# A nanobody against a bacterial TRAM domain-containing protein

The target was a bacterial TRAM domain-containing protein: MLRAVPHSARHDLILTLKSTGLRESIRLVGQRIDAFAHLRKLMGQPIHTLTQGKENTVLGFDGPTVLVATAKAPWGEPVEVADVQAALDRLSAGEEVEVTVESLGHRSAFVGAMLAQVPGAVVSKTRPRKVRIA

The starting binder was a nanobody of 114 residues: QVQLQESGGGLVQAGGSLRLSCAASGSTFSISNMGWYRQAPGKQREFVAISRPDGTFYAGSVKGRFTISRDNAKNTVYLQMNSLEPEDTAVYYCNVIDEGDQYWGQGTQVTVSA

Here is the predicted structure of the unmutated complex.
């Protein structure tokens, strides 16, 4: 949340972005991360879940759902894009998001893996896994 | 818009074979996945086979009997169905994913008599 940023802080932030390559991370924090765009960018890429390392692959979309292939469901099973969007919104707001069914719902392993793909995301070494933007 | 046309269905005796075809037409730039599903009367549509860039995958009930193949130059997917059984009786639907969007055919009837 960038509620009010003084002029001097904005100037230093811009210079830091250009010199460190953090531009992508700060751009994402400064605006809502669109779940459809995030997922579409990852289509066809095998992405491993954070806790058990299971391979998940985004195959495509069916209306409000994303089709996610796993070893047990190579045809792709639907996951609500809204669930991914809600998790991305929490991450963008600065929350350290727990990768659990209680926090992310029944597809928490997939949703958590998608959060970890956000540029600048850091995953905890302890369990339950948590994701935050550094 | 991608349009799909299935063909090759019909009536066959148990133990026989059929080959289904599904041709995709329209403005297509990158069809990544092509597959087959089926729906028997009173049942939900179920997965049969899919051809993905990284391999082919089959439902357990058809593995070893059915073979999916594709011709990317023609945007066509095939399903060779051998050792057909009465329980394979269903409407078979072609499915493709083109640039992330799903498209479905109207289906072709396969009927396997005892």
């Amino acid at each position: 949340m960038l509620r009010a940023v003084p002029h001097s802080a904005r100037h230093d932030l811009i210079l830091t972005l250009k010199s460190t390559g953090l531009r992508e991370s700060i751009r994402l924090v400064g605006q809502r991360i669109d779940a459809f765009a995030h997922l579409r960018k990852l289509m066809g890429q095998p992405i491993h879940t954070l806790t058990q390392g299971k391979e998940n692959t985004v195959l495509g979309f069916d209306g409000p759902t994303v089709l996610v292939a796993t070893a047990k469901a190579p045809w792709g099973e639907p996951v609500e894009v809204a669930d991914v969007q809600a998790a991305l919104d929490r991450l963008s707001a600065g929350e350290e998001v727990e990768v659990t069914v209680e926090s992310l719902g029944h597809r928490s392993a997939f949703v958590g893996a998608m959060l970890a793909q956000v540029p600048g995301a850091v995953v905890s070494k302890t369990r339950p896994r948590k994701v935050r933007i550094a | 818009q991608v349009q799909l046309q299935e063909s090759g269905g019909g009536l066959v005796q148990a133990g026989g074979s059929l080959r289904l075809s599904c041709a995709a037409s329209g403005s297509t730039f990158s069809i990544s996945n092509m597959g087959w599903y089926r729906q028997a009367p009173g049942k939900q549509r179920e997965f049969v086979a899919i051809s993905r860039p990284d391999g082919t995958f089959y439902a357990g009930s058809v593995k070893g009997r059915f073979t999916i193949s594709r011709d990317n130059a023609k945007n066509t997917v095939y399903l060779q169905m051998n050792s057909l059984e009465p329980e394979d009786t269903a409407v078979y639907y072609c499915n493709v994913i083109d640039e992330g969007d799903q498209y479905w055919g109207q289906g072709t009837q396969v009927t396997v008599s005892a």

The site lay on the target's strand from L59 to D62, together with L67 and a loop carrying P74 and W75. In the starting model, the binder's framework residue F47 rested on target W75, while R52 and F57 of CDR2 met target P74. CDR3 reached target R40, L59, F61 and L67. Numbering runs sequentially along each chain and follows no antibody scheme.

All structures here were predicted, and every effect on binding was computed from them rather than measured.

## CDR3 along the target strand

The first step was Q102N, at a CDR3 glutamine that lay against target L67. The variant was predicted to bind better than the starting design, and it became the current lead. N102 now leaned on target D62, so the amide, one methylene shorter, may have fitted more comfortably beside that end of the strand.

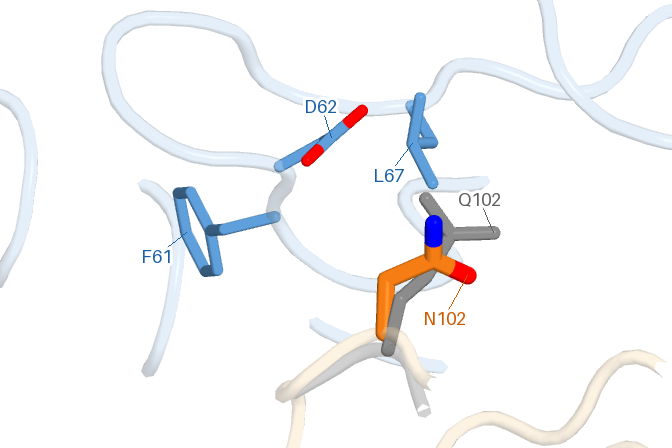
Q102N, with the old side chain in gray, the new one in orange and target F61, D62 and L67 in blue. In every panel, a dashed line is a polar contact in that particular model; the text counts only contacts that most of the models share.

Next came E99L/G100T/D101E. Binder E99 had a backbone hydrogen bond to target R40, G100 paired with the backbone of target F61, and D101 formed a salt bridge with target R40. In the model, the combination appeared unfavorable to binding and was dropped.

L99 settled on target R40 and M43, and binder N33 and I97 gained contacts with target L59 and G60, respectively. However, T100 and E101 only grazed the target. The lost polar bonds probably outweighed the gains, though no single mutation could be blamed.

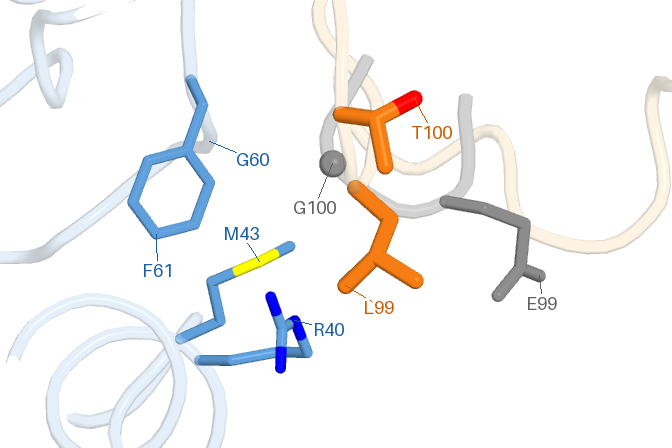
E99L and G100T beside target R40, M43, G60 and F61.

D101E was then tried alone, lengthening the acid that paired with target R40. What followed was no net change in predicted binding, so the current lead kept D101. The glutamate made the same salt bridge, which suggests that the flexible arginine could accommodate either length.

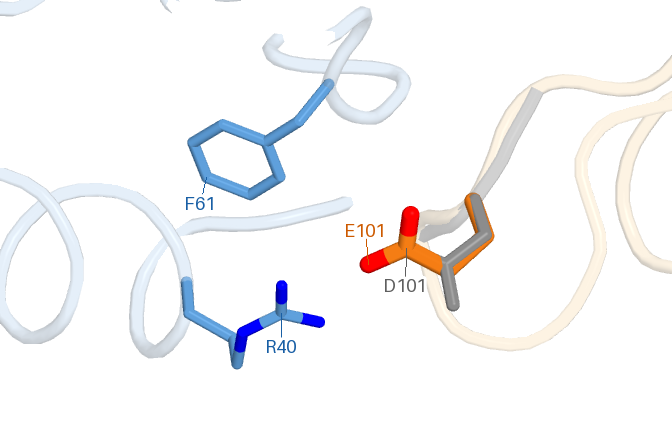
D101E with target R40 and F61.

## CDR2 at the proline loop

R52L replaced a binder arginine that lay on target L59 and hydrogen-bonded to the backbone of target P74. The variant fared far worse than the current lead in the prediction. It could not be placed reliably, leaving no new contacts to read. Leucine can pack, but it lacks arginine's reach and side-chain hydrogen bond donors, which plausibly tied the target's strand and loop to the binder.

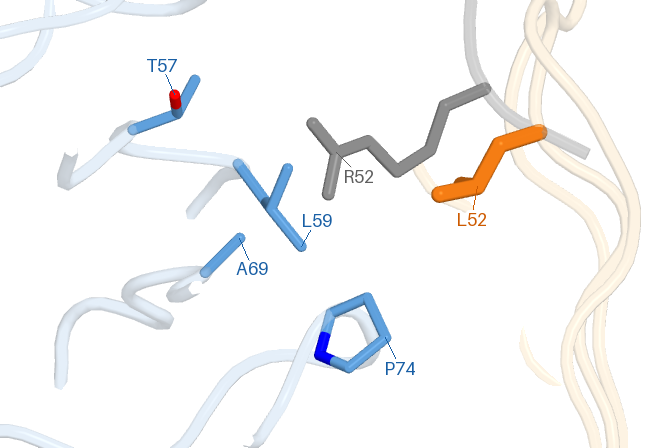
R52L among target T57, L59, A69 and P74.

F57L removed the binder's aromatic ring from its place against target P74. This mutation appeared highly unfavorable to modelled binding, and again no trustworthy pose emerged. Proline rings often sit well on aromatic faces, and a branched leucine probably made a poor substitute for that flat surface.

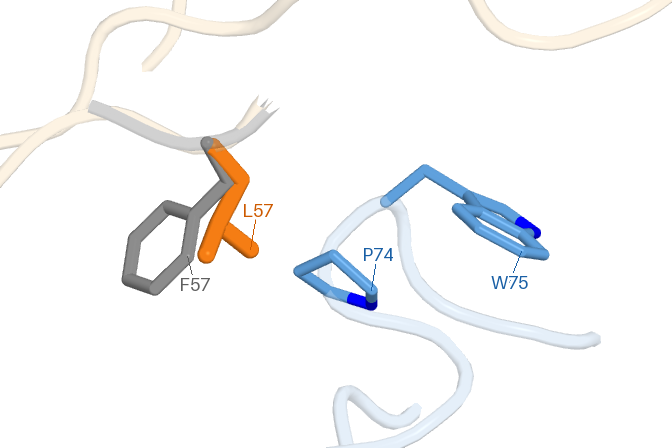
F57L, laid onto the earlier design's pose, with target P74 and W75.

## The CDR3 backbone

In D98G/E99L/G100T, the binder gave up an aspartate with no steady target contact, along with the residues whose backbones bonded to target R40 and F61. Predicted binding improved, and this variant, still carrying Q102N, became the current lead.

G98 now paired with the backbone of target F61, T100 paired with that of target G63, and L99 found a hydrophobic partner in target M43. Binder N33 packed against target L59 and bonded to its backbone, while I97 gained target G60. The salt bridge from D101 to target R40 was lost.

E99L/G100T had done worse alongside D101E, so glycine may have given the loop the freedom to lie along the strand. D98G was never tested alone, however, and the gain belonged to the set.

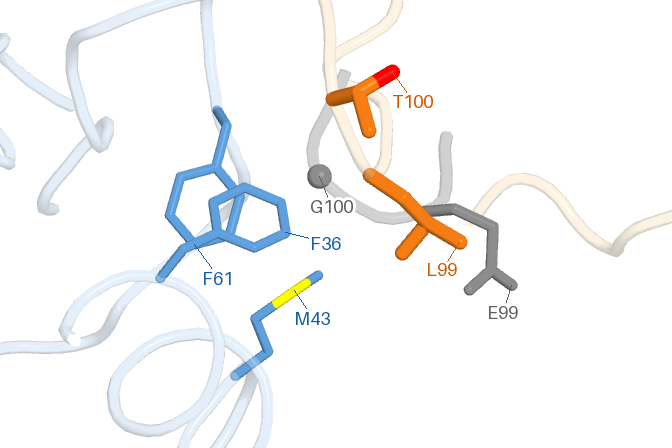
G100T and E99L, with the old binder laid onto the new pose, near target F36, M43 and F61.

## Across the CDRs

R52M/L99D/D101H touched both ends of the site. Binder R52 spanned target L59 and P74, L99 lay on target M43, and D101 paired with the backbone of target F61, close to the like charge of target D62. The variant was predicted to perform far worse than the current lead, and its placement was uncertain. Methionine could not supply arginine's hydrogen bond, and aspartate would bring a charge to a hydrophobic contact. Either might have contributed.

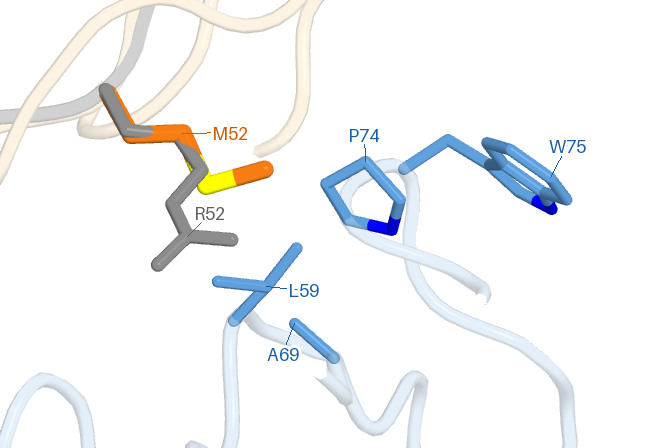
R52M, laid onto the earlier design's pose, with target L59, A69, P74 and W75.

The next step was N33F/I50L/F57V. In CDR1, N33 held target L59 by packing and a hydrogen bond. In CDR2, I50 only brushed target L59, P74 and W75, and F57 covered target P74. Together the mutations seemed strongly unfavorable to computed binding.

F33 still touched target L59 but had no hydrogen bond, L50 remained marginal, and V57 stayed on target P74. Binder R52 lost both its contacts, and D101 lost its backbone bond to target F61. The damage thus spread beyond the mutated positions, although its source could not be isolated.

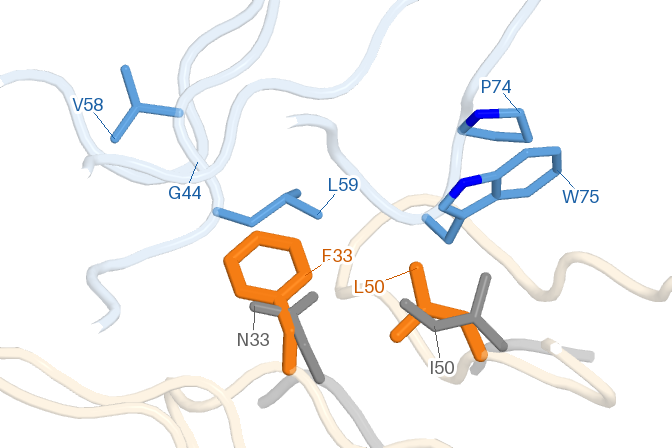
N33F and I50L with target G44, V58, L59, P74 and W75.

## The tip of CDR3

L99M changed the binder side chain resting on target M43. It had no net effect on predicted binding, and L99 was retained. Methionine kept the same partner, so this contact apparently accepted either of two hydrophobic side chains of similar size.

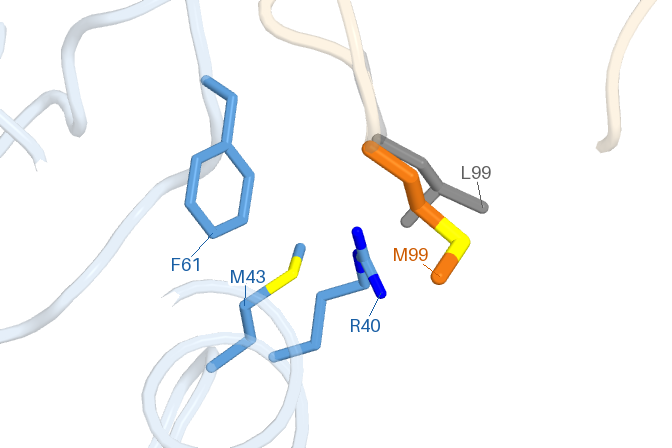
L99M beside target R40, M43 and F61.

G98S added a small side chain where the binder's backbone paired with target F61. The variant was predicted to bind less well than the current lead. Serine kept the hydrogen bond, so the contacts did not explain the decline. One possibility is that the loop preferred a conformation more accessible to glycine.

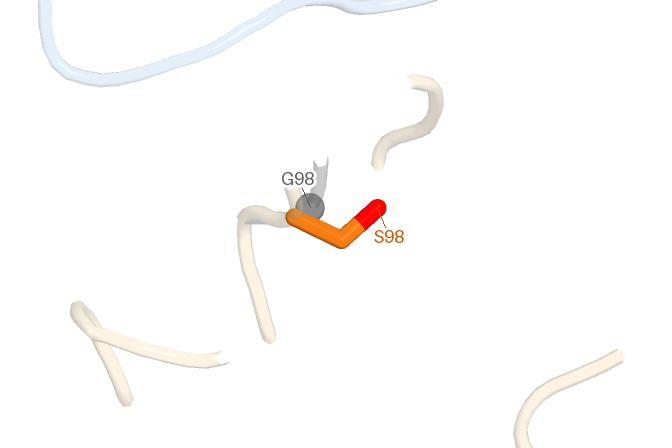
G98S, with no target residue near enough to be drawn.

D101H replaced the binder aspartate that bonded to the backbone of target F61 and sat near the acidic target D62. It appeared inconsequential for modelled binding and was not carried forward. Histidine preserved the backbone bond and removed the like-charge pairing, while binder N102 traded its backbone bond with target F61 for one to target D62. Either the repulsion had cost little, or the rearrangement offset its relief.

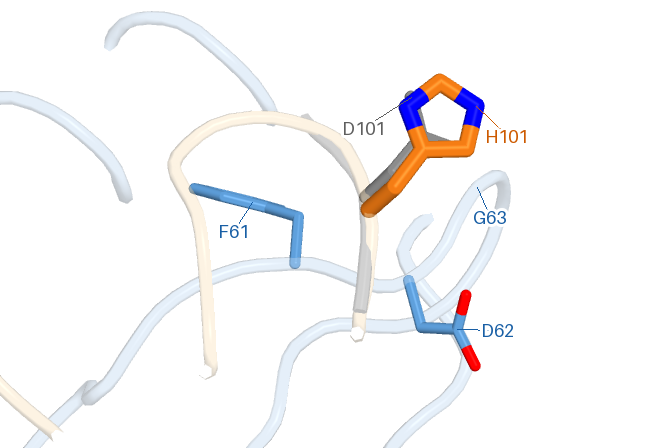
D101H with target F61, D62 and G63.

## Around the target's L59 and P74

F57P/I97P/N102K altered three contacts. Binder F57 lay on target P74, I97 covered target L59, G60 and L67, and N102 touched target D62 and L67 while pairing with the backbone of target F61. Predicted binding was severely impaired, and the model offered no dependable pose. Proline restricts the backbone and removes its amide hydrogen, so two of them may have distorted the binding surface. The lysine's share could not be separated.

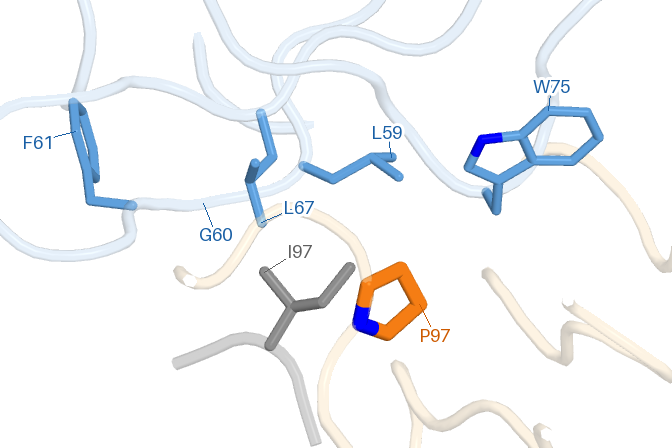
I97P, laid onto the earlier design's pose, with target L59, G60, F61, L67 and W75.

F57I changed only the binder ring lying on target P74. This variant performed far worse than the current lead in the calculation. Isoleucine still reached the proline, but binder R52 no longer packed against target L59. Hydrophobic contact alone therefore seemed insufficient, and the ring may also have helped to position the arginine.

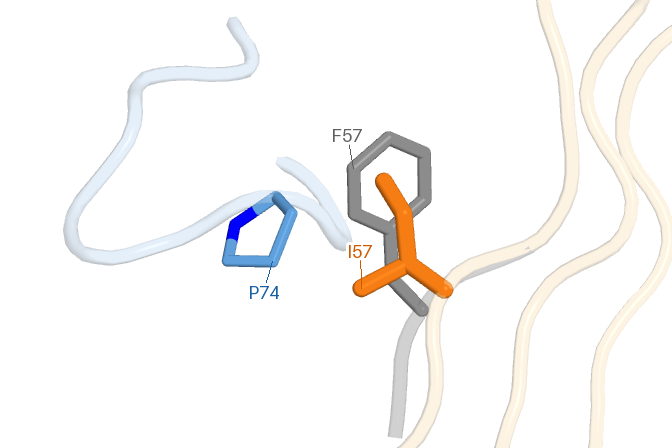
F57I against target P74.

N33Q/I97V/T100S made three conservative exchanges. Binder N33 had held target L59, I97 had covered target L59, G60 and L67, and T100 had paired with the backbone of target G63. The set appeared very unfavorable to predicted binding.

The pose shifted, with Q33 bonding to the backbone of target W75 instead. V97 kept only target L67, S100 merely skimmed target F61 and G63, and N102 left target L67. Small changes in size, taken together, probably pulled the loops out of alignment with the strand.

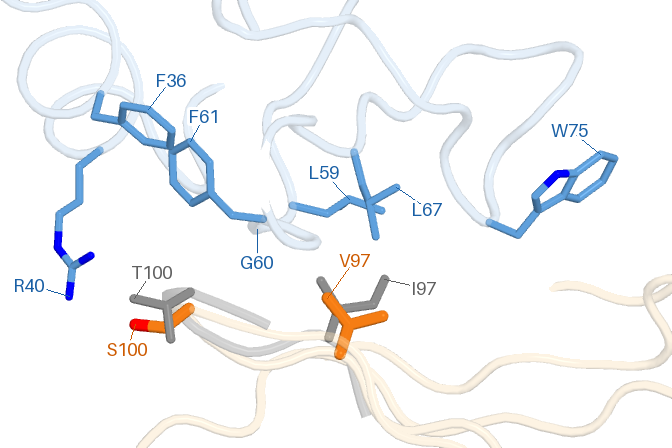
I97V and T100S among target F36, R40, L59, G60, F61, L67 and W75.

R52P replaced the binder arginine spanning target L59 and the backbone of target P74. A large loss of predicted binding followed, and no pose could be assigned with confidence. Like leucine and methionine, proline lacked the long hydrogen-bonding side chain, and it may also have strained CDR2.

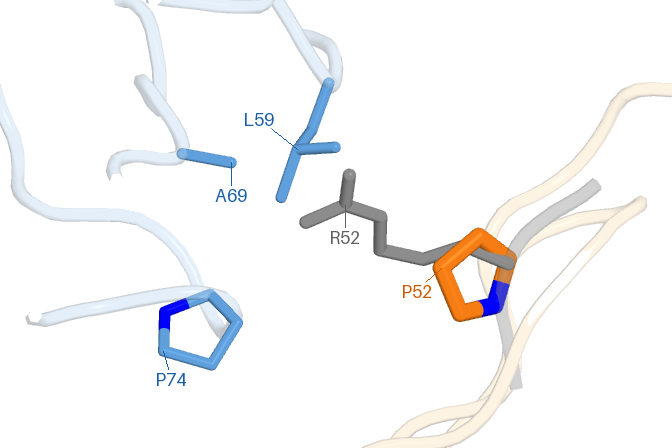
R52P with target L59, A69 and P74.

## The interface as a whole

The best design carried D98G/E99L/G100T/Q102N. Its interface was modelled with confidence, and it was predicted to bind far better than the starting nanobody.

Its sequence was: QVQLQESGGGLVQAGGSLRLSCAASGSTFSISNMGWYRQAPGKQREFVAISRPDGTFYAGSVKGRFTISRDNAKNTVYLQMNSLEPEDTAVYYCNVIGLTDNYWGQGTQVTVSA

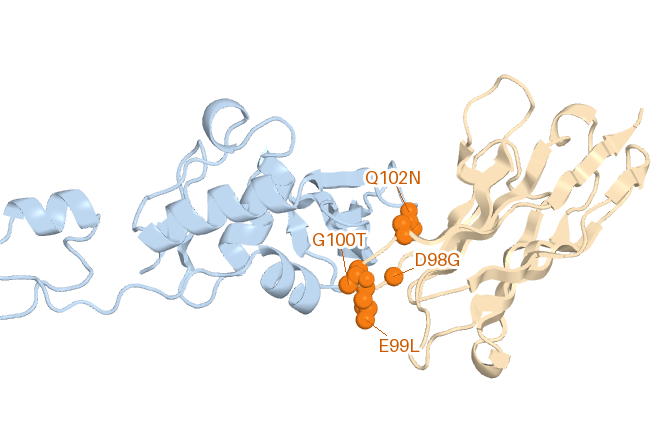
The final complex, with the target in pale blue, the binder in pale orange and the side chains that differ from the start as orange spheres.

The predictions favored a binder that held both the target's proline loop and its strand. At the loop, that meant the aromatic F57 on target P74 and the long hydrogen bond donor R52 bridging to target L59. Binder F47 lay on target W75 but was never varied.

Along the strand, they favored a CDR3 whose backbone paired with target F61 and G63, with glycine at 98, leucine or methionine at 99 against target M43, and the short amide of asparagine at 102. Binder N33, I97 and T100 also carried contacts, though they were only changed in combinations. Position 101 was tolerant, and its salt bridge was dispensable in the best design.

The predictions argued against aliphatic replacements at binder positions 52 and 57, and against even a small serine at 98. Every variant that introduced a proline also fared badly, as did resizing N33, I97 and T100 together.